Scientist: The target is a Bacillales protein containing a polymerase beta nucleotidyltransferase domain, and our sequence may cover just that domain.

Target: MKDERREQLLKQLRGIVTDVLDSENVQVYLFGSWARKEEKGSSDIDIAINPGDGEISPKKWLELLEKVEESTIPYNADIVDMKKVNVKLGESIKREGILWKDFKNE

Starting binder, a 66-residue miniprotein: NEEERRFRRGVERQLEKGARFFSSPERFDEFLELLIERAARRAPDPAEARRIVLRLIEEFLAQLAQ

A model of the two together, with the target as the first chain:
């Protein structure tokens, strides 16, 4: 499968995630095999949310899952809370992950 | 039936993902309340939807207690 299809899928997913989380003061990263361009045909798309000092609301989280399920994206999105990953993984996400959304500026 | 099986598996996936994501008891309880409401609207049989979801939640929580 070509890079073109990969980029279209990721652009679609990024759009859903950033639209749902637009009102939340969180960072969002793509990480894992899709961020490294090492994904296989059954690879989950790994997304990390960094809520900083806050929390993502369960309502927004469920809305995000519903929107992804309603989409035509044929892969499972695995969404993790960066505050719960081990330190090594958290550092890797910040270093090698692709930032999709940042904290709101002030 | 197949419709019902898809619904049950969908609720189970949401429970698994939510339990991994929400660690505080207050946020997890809020998540469960919202899951019941949203899943009931999507059930193929609305009359049974809430009962099925509650049973799936009970089963899921029992597994966690082991």
């Amino acid at each position: 499968m070509k890079d073109e299809r990969r980029e279209q899928l990721l652009k679609q997913l990024r759009g859903i995630v950033t639209d749902v989380l637009d009102s939340e003061n969180v960072q969002v990263y793509l990480f894992g095999s899709w961020a490294r361009k090492e994904e296989k045909g059954s690879s989950d798309i790994d997304i990390a949310i960094n809520p900083g000092d806050g929390e993502i609301s369960p309502k927004k989280w469920l809305e995000l899952l519903e929107k992804v399920e309603e989409s035509t994206i044929p892969y499972n999105a695995d969404i993790v809370d960066m505050k719960k990953v081990n330190v090594k993984l958290g550092e890797s996400i910040k270093r090698e992950g692709i930032l999709w959304k940042d904290f709101k500026n002030e | 039936n197949e419709e019902e099986r898809r619904f049950r598996r969908g609720v189970e996936r949401q429970l698994e993902k939510g339990a991994r994501f929400f660690s505080s008891p207050e946020r997890f309880d809020e998540f469960l309340e919202l899951l019941i409401e949203r899943a009931a609207r999507r059930a193929p049989d609305p009359a049974e939807a809430r009962r099925i979801v509650l049973r799936l939640i009970e089963e899921f929580l029992a597994q966690l207690a082991q």

What is the site like?

Colleague: It centres on a target helix bearing nonpolar Pro58, Trp61, Leu62 and Leu65, followed by acidic Glu66, Glu69 and Glu70. Nearby are Glu55 in a loop, a strand running through Val80, and Lys84. The binder meets this surface with its first two helices and their connecting loop. Everything we say about structure and binding comes from computational prediction, not measurement.

Scientist: Each trial modifies the incumbent, the best binder so far. What does phenylalanine 22 to methionine do?

Colleague: It gives a predicted loss. In the binder's loop, Phe22 rests against the target's Ser57, Pro58 and Trp61. Methionine keeps the latter two and adds a backbone hydrogen bond to Lys84, but the binder's Lys17 leaves Trp61 and its Phe31 leaves Pro58. That looser packing may outweigh the new bond. Phe22 stays.

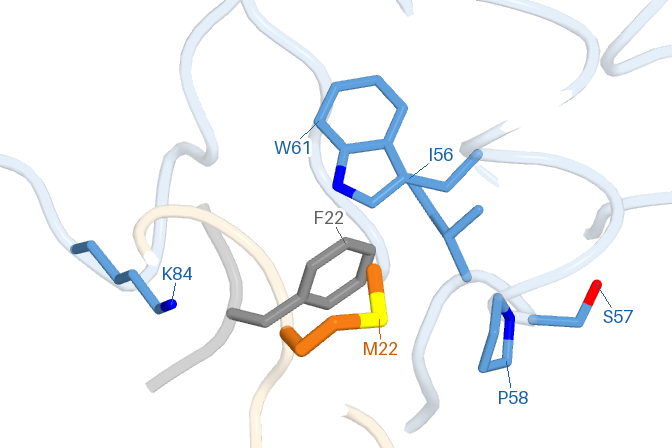
Phenylalanine 22 to methionine beside Pro58, Trp61 and Lys84, with the old side chain gray, the new one orange and target residues blue. The close-ups each come from a single predicted structure, whose polar contacts are dashed; only those that persist from model to model count as bonds in the text.

Scientist: And arginine 27 to glycine with arginine 42 to valine?

Colleague: The pair is expected to reduce affinity and is dropped. Both arginines sit on the binder's second helix, forming salt bridges to the target's Glu55 and Glu66 respectively. The variant has no reliable docking, so lost charge pairing and a helix weakened by glycine are only possible explanations.

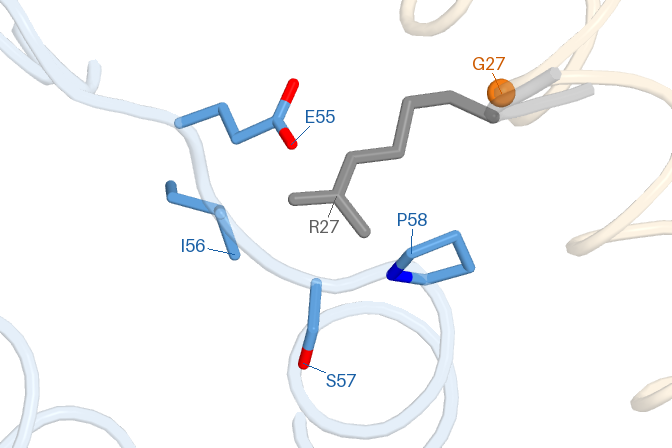
Arginine 27 to glycine, near the target's Glu55 and Pro58.

Scientist: What about glutamine 14 to threonine plus arginine 27 to glutamate?

Colleague: A large predicted loss, so the incumbent stands. Gln14, on the first helix, only grazes the target, while Arg27 pairs with its Glu55. Glutamate could turn that attraction into repulsion, but the variant's placement is uncertain and threonine may share the blame.

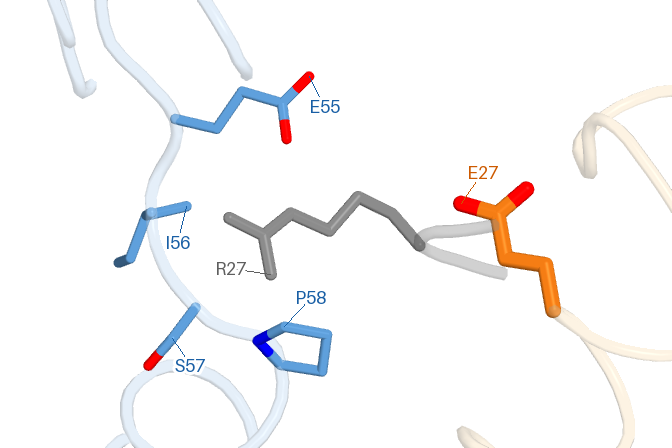
Arginine 27 to glutamate, overlaid on the earlier design's pose near the target's Glu55 and Pro58.

Scientist: Suppose we combine arginine 27 to aspartate with arginine 38 to histidine.

Colleague: That is expected to reduce affinity sharply and is discarded. Arg38, also on the second helix, lies against the target's Leu62 and pairs with Glu66. The variant gives up both arginines' salt bridges and may put an acid beside Glu55, though without a dependable pose the effects cannot be separated.

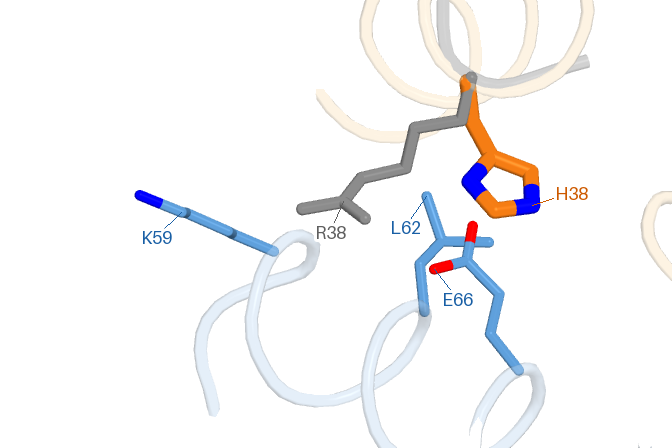
Arginine 38 to histidine, superimposed on the earlier design's pose beside the target's Leu62 and Glu66.

Scientist: How do glycine 10 to serine and glutamine 14 to isoleucine fare?

Colleague: They bring a large predicted gain and form the new incumbent. Where Gln14 made only glancing contact, isoleucine nestles against the target's Leu65 and the side chains of Glu66 and Glu69. Gly10 had no stable contact, and serine just brushes Glu69. The binder's Lys17 also gains a salt bridge to Glu69, though a few contacts elsewhere lapse. Better nonpolar packing is a plausible cause, and replacing glycine may steady the first helix, but neither substitution is tested alone.

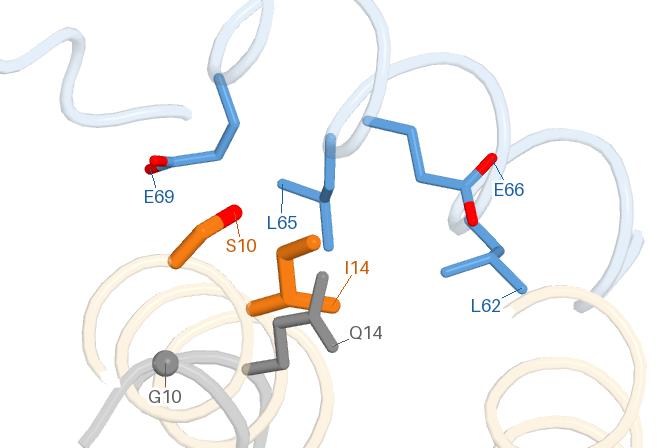
Glutamine 14 to isoleucine and glycine 10 to serine, facing the target's Leu65, Glu66 and Glu69.

Scientist: What happens with glycine 18 to leucine?

Colleague: The predicted loss is large, and glycine stays. Gly18, on the first helix, lightly touches the target's Leu65, and with leucine no convincing complex emerges. I infer that the helices approach too closely here to admit a bulky side chain.

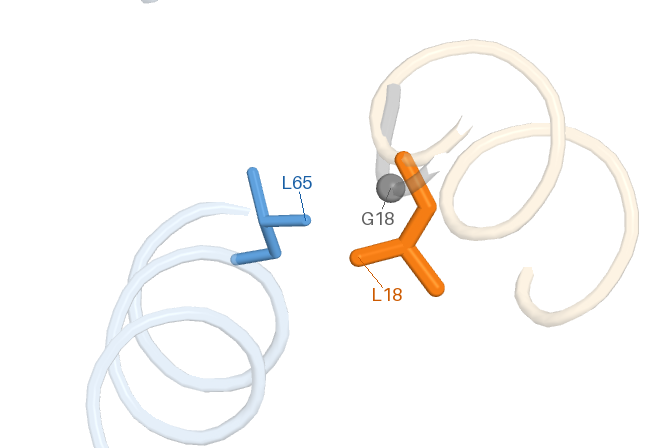
Glycine 18 to leucine, opposite the target's Leu65.

Scientist: And phenylalanine 21 to leucine?

Colleague: It is expected to enhance affinity and joins the incumbent. At the end of the first helix, Phe21 contacts the target's Trp61, Leu65 and Ile79, with a backbone hydrogen bond to Lys84. Leucine retains Trp61 and Leu65. Meanwhile the binder's Arg20 takes over the bond to Lys84 and Arg27 bonds to the backbone of the target's Ile56, although Lys17 loses its salt bridge. The smaller side chain may let the binder settle more comfortably.

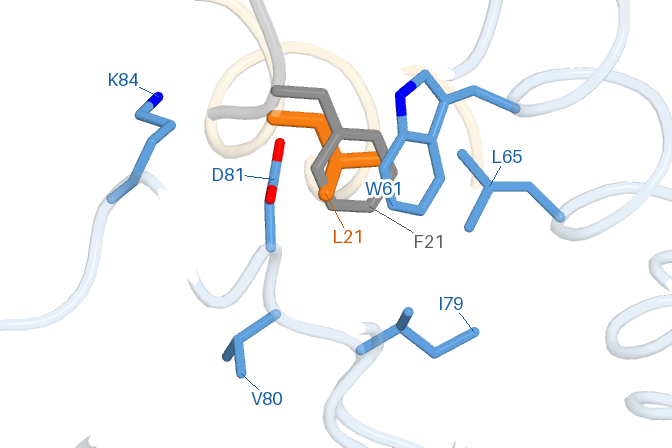
Phenylalanine 21 to leucine, among the target's Trp61, Leu65, Ile79 and Val80.

Scientist: What does phenylalanine 22 to methionine do now, together with arginine 42 to lysine?

Colleague: This combination yields a predicted gain, and both are carried forward. Met22 preserves the packing on the target's Pro58 and Trp61 and adds a backbone hydrogen bond to Lys84. Arg42 by now pairs only with the target's Glu70, whereas lysine reaches Glu66 too. Either could help. Methionine alone was unfavorable earlier, so its value may depend on its neighbors, perhaps Leu21.

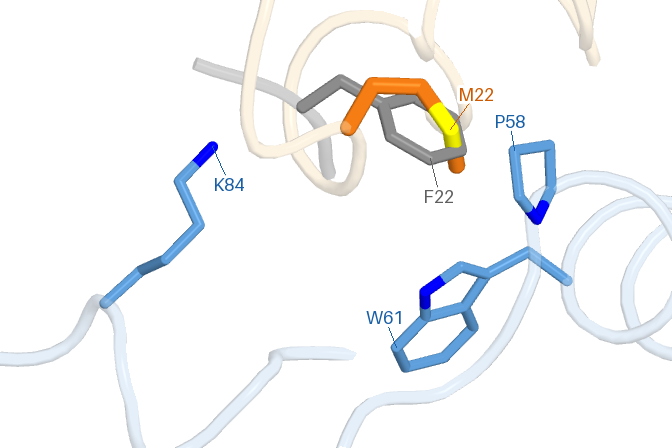
Phenylalanine 22 to methionine, next to the target's Pro58, Trp61 and Lys84.

Scientist: What if we make leucine 21 to phenylalanine and methionine 22 to phenylalanine?

Colleague: Affinity is expected to fall steeply, so Leu21 and Met22 remain. Phe21 keeps leucine's contacts, adds the target's Ile79 and picks up the Lys84 bond that position 22 loses. Phe22 still touches Pro58 and Trp61. These contacts do not explain the drop, though adjacent rings might crowd each other.

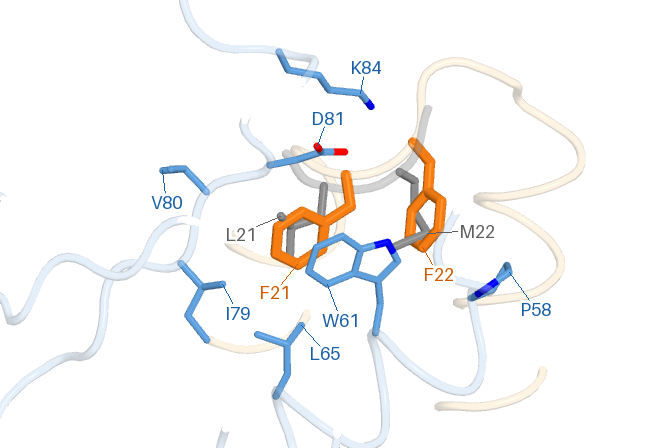
Leucine 21 to phenylalanine and methionine 22 to phenylalanine, around the target's Pro58, Trp61, Leu65 and Val80.

Scientist: How about glutamate 4 to arginine with arginine 27 to glutamine?

Colleague: Predicted affinity is essentially unchanged, and the incumbent stays. Position 4 makes no lasting target contact either way. Gln27 loses the salt bridge to the target's Glu55 but still leans on Pro58. That bridge therefore looks dispensable here, and the earlier variants may have suffered more from what replaced arginine, or from their accompanying substitutions.

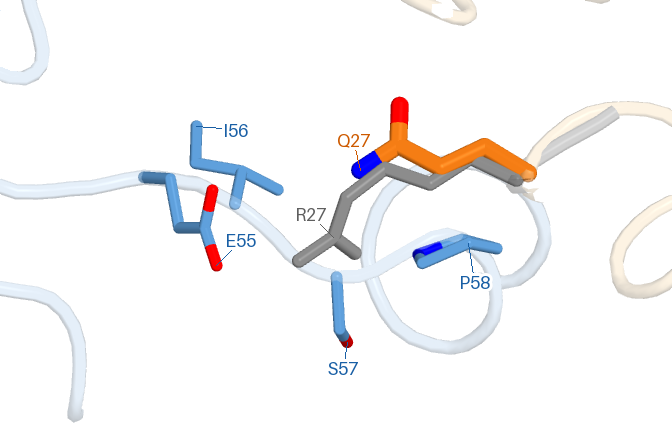
Arginine 27 to glutamine, by the target's Glu55 and Pro58.

Scientist: And glutamine 63 to arginine?

Colleague: No appreciable change is predicted, and it is not adopted. This position is on the binder's third helix, where neither side chain engages the target.

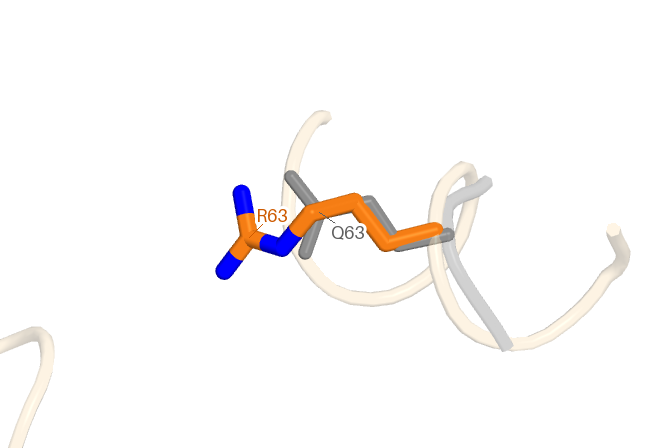
Glutamine 63 to arginine, with no target residue near enough to be drawn.

Scientist: What comes of alanine 39 to arginine?

Colleague: It is predicted to be neutral, so alanine remains. Ala39, on the second helix, has no steady partner, and arginine merely skims the target's Glu66 and Glu70. A nearby positive charge seems to add little when it forms no salt bridge.

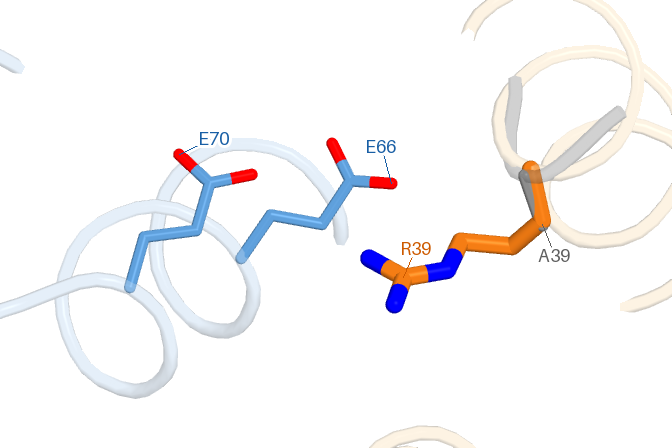
Alanine 39 to arginine, near the target's Glu66 and Glu70.

Scientist: Consider arginine 13 to glutamate and arginine 38 to leucine.

Colleague: Expected affinity stays about level, and neither is kept. On the first helix, Glu13 still lies against the target's Glu69, but like charges replace a salt bridge. Leu38 loses the bridge to Glu66 while preserving the packing on it and Leu62. Packing may matter more than charge at these positions, although opposing effects could cancel.

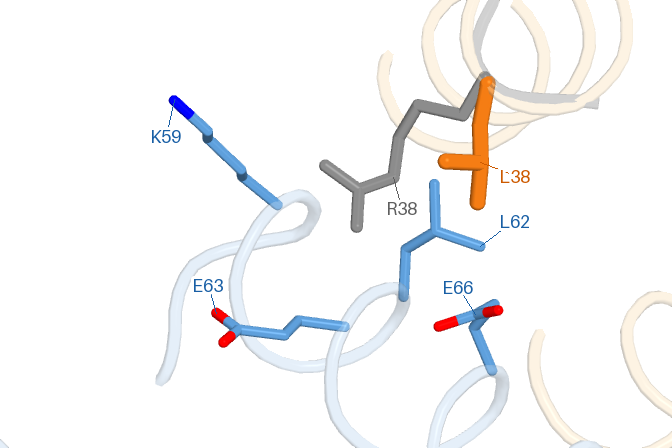
Arginine 38 to leucine, against the target's Leu62 and Glu66.

Scientist: And arginine 27 to lysine with arginine 38 to phenylalanine?

Colleague: The prediction is a tie, leaving the incumbent in place. Lys27 maintains the salt bridge to the target's Glu55 and the contact with Pro58. Phe38 covers Leu62 and Glu66 without arginine's charge, again suggesting that position 38 serves largely through packing.

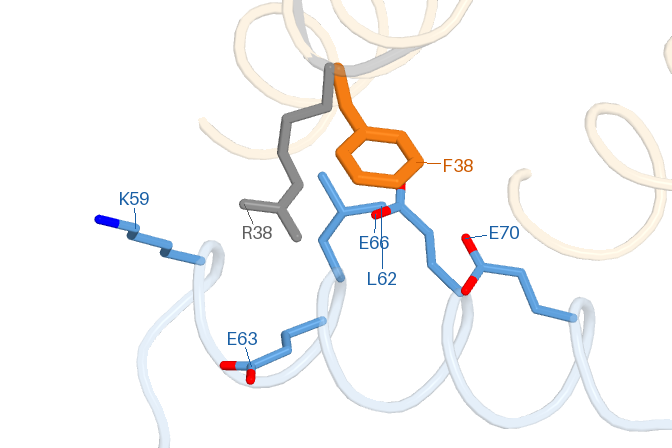
Arginine 38 to phenylalanine, alongside the target's Leu62 and Glu66.

Scientist: What of leucine 15 to isoleucine plus lysine 42 to arginine?

Colleague: Predicted binding hardly moves, so the incumbent is retained. Position 15, on the first helix, has no regular target contact with either residue. Arg42 keeps lysine's bridge to the target's Glu70 but loses Glu66. Either basic residue seems adequate, which hints that Met22 contributed to the earlier paired gain.

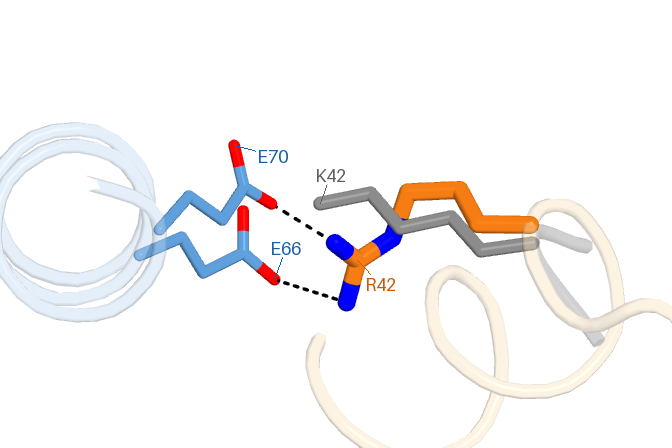
Lysine 42 to arginine, facing the target's Glu66 and Glu70.

Scientist: How does leucine 21 to tyrosine turn out?

Colleague: It is expected to reduce affinity, and leucine stays. Tyrosine keeps the target's Trp61 and Leu65, exchanges Val80 for Ile79, and hydrogen bonds to the Ile79 backbone. Since phenylalanine also trails leucine, this spot probably suits a compact aliphatic side chain better than a ring, even one offering a hydrogen bond.

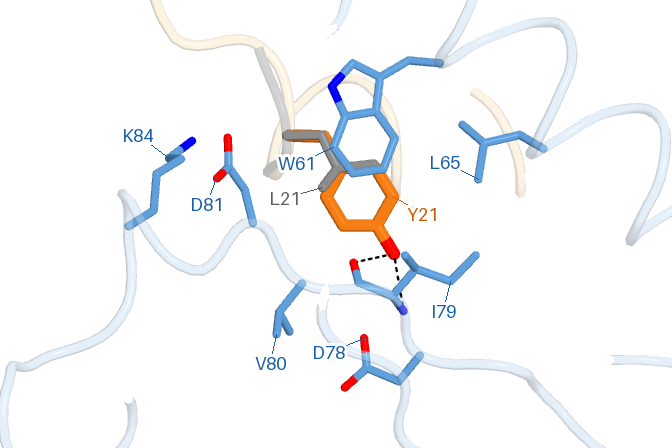
Leucine 21 to tyrosine, amid the target's Trp61, Leu65, Ile79 and Val80.

Scientist: And arginine 38 to glutamate with lysine 42 to proline?

Colleague: A large loss is predicted, and both are rejected. The original residues form salt bridges to the target's Glu66, and Lys42 also to Glu70. Glutamate could repel these acids, while proline could distort the second helix. With no trustworthy pose, both explanations remain inferences.

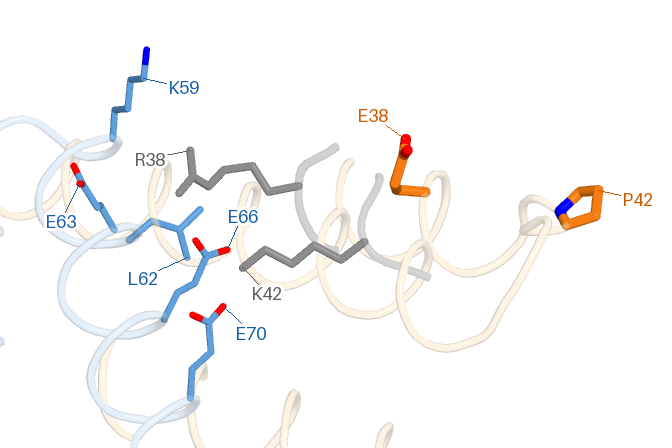
Arginine 38 to glutamate and lysine 42 to proline, laid onto the earlier design's pose near the target's Leu62, Glu66 and Glu70.

Scientist: Which design comes out best overall?

Colleague: The one carrying Ser10, Ile14, Leu21, Met22 and Lys42. It shows a large predicted gain over the start, with a confidently modelled interface.

Final binder: NEEERRFRRSVERILEKGARLMSSPERFDEFLELLIERAARKAPDPAEARRIVLRLIEEFLAQLAQ

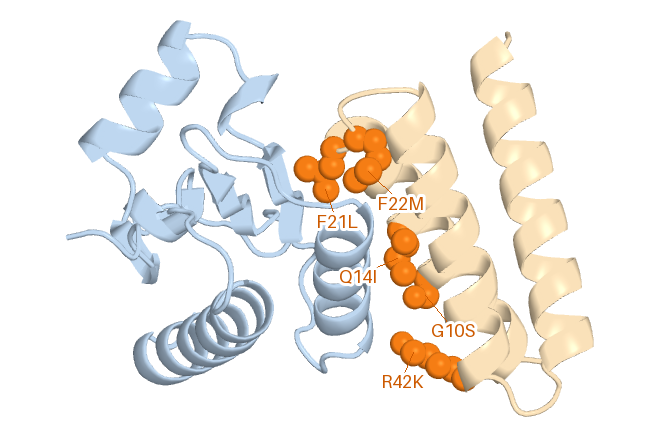
The whole final complex, with the target pale blue, the binder pale orange and side chains that differ from the start as orange spheres.

Scientist: So what does this target want from a binder?

Colleague: The predictions favor close nonpolar packing over the target's Pro58, Trp61, Leu62 and Leu65. The binder supplies it through Ile14, Leu21 and Met22, backed by Phe31, Leu34 and Leu35, which are never varied. Around that core, its Ser10 and Arg13 meet Glu69, Lys17 bonds to Asn76 and Ala77, and the backbone at 20 and 22 bonds to Lys84.

Position 27 accepts arginine, lysine or glutamine, position 38 accepts arginine, leucine or phenylalanine, and position 42 suits either lysine or arginine. The predictions disfavor bulk at 18 and aromatic rings at 21. On the weaker evidence of paired substitutions, also avoid acids at 27 and 38, and glycine at 27 or proline at 42 in the second helix.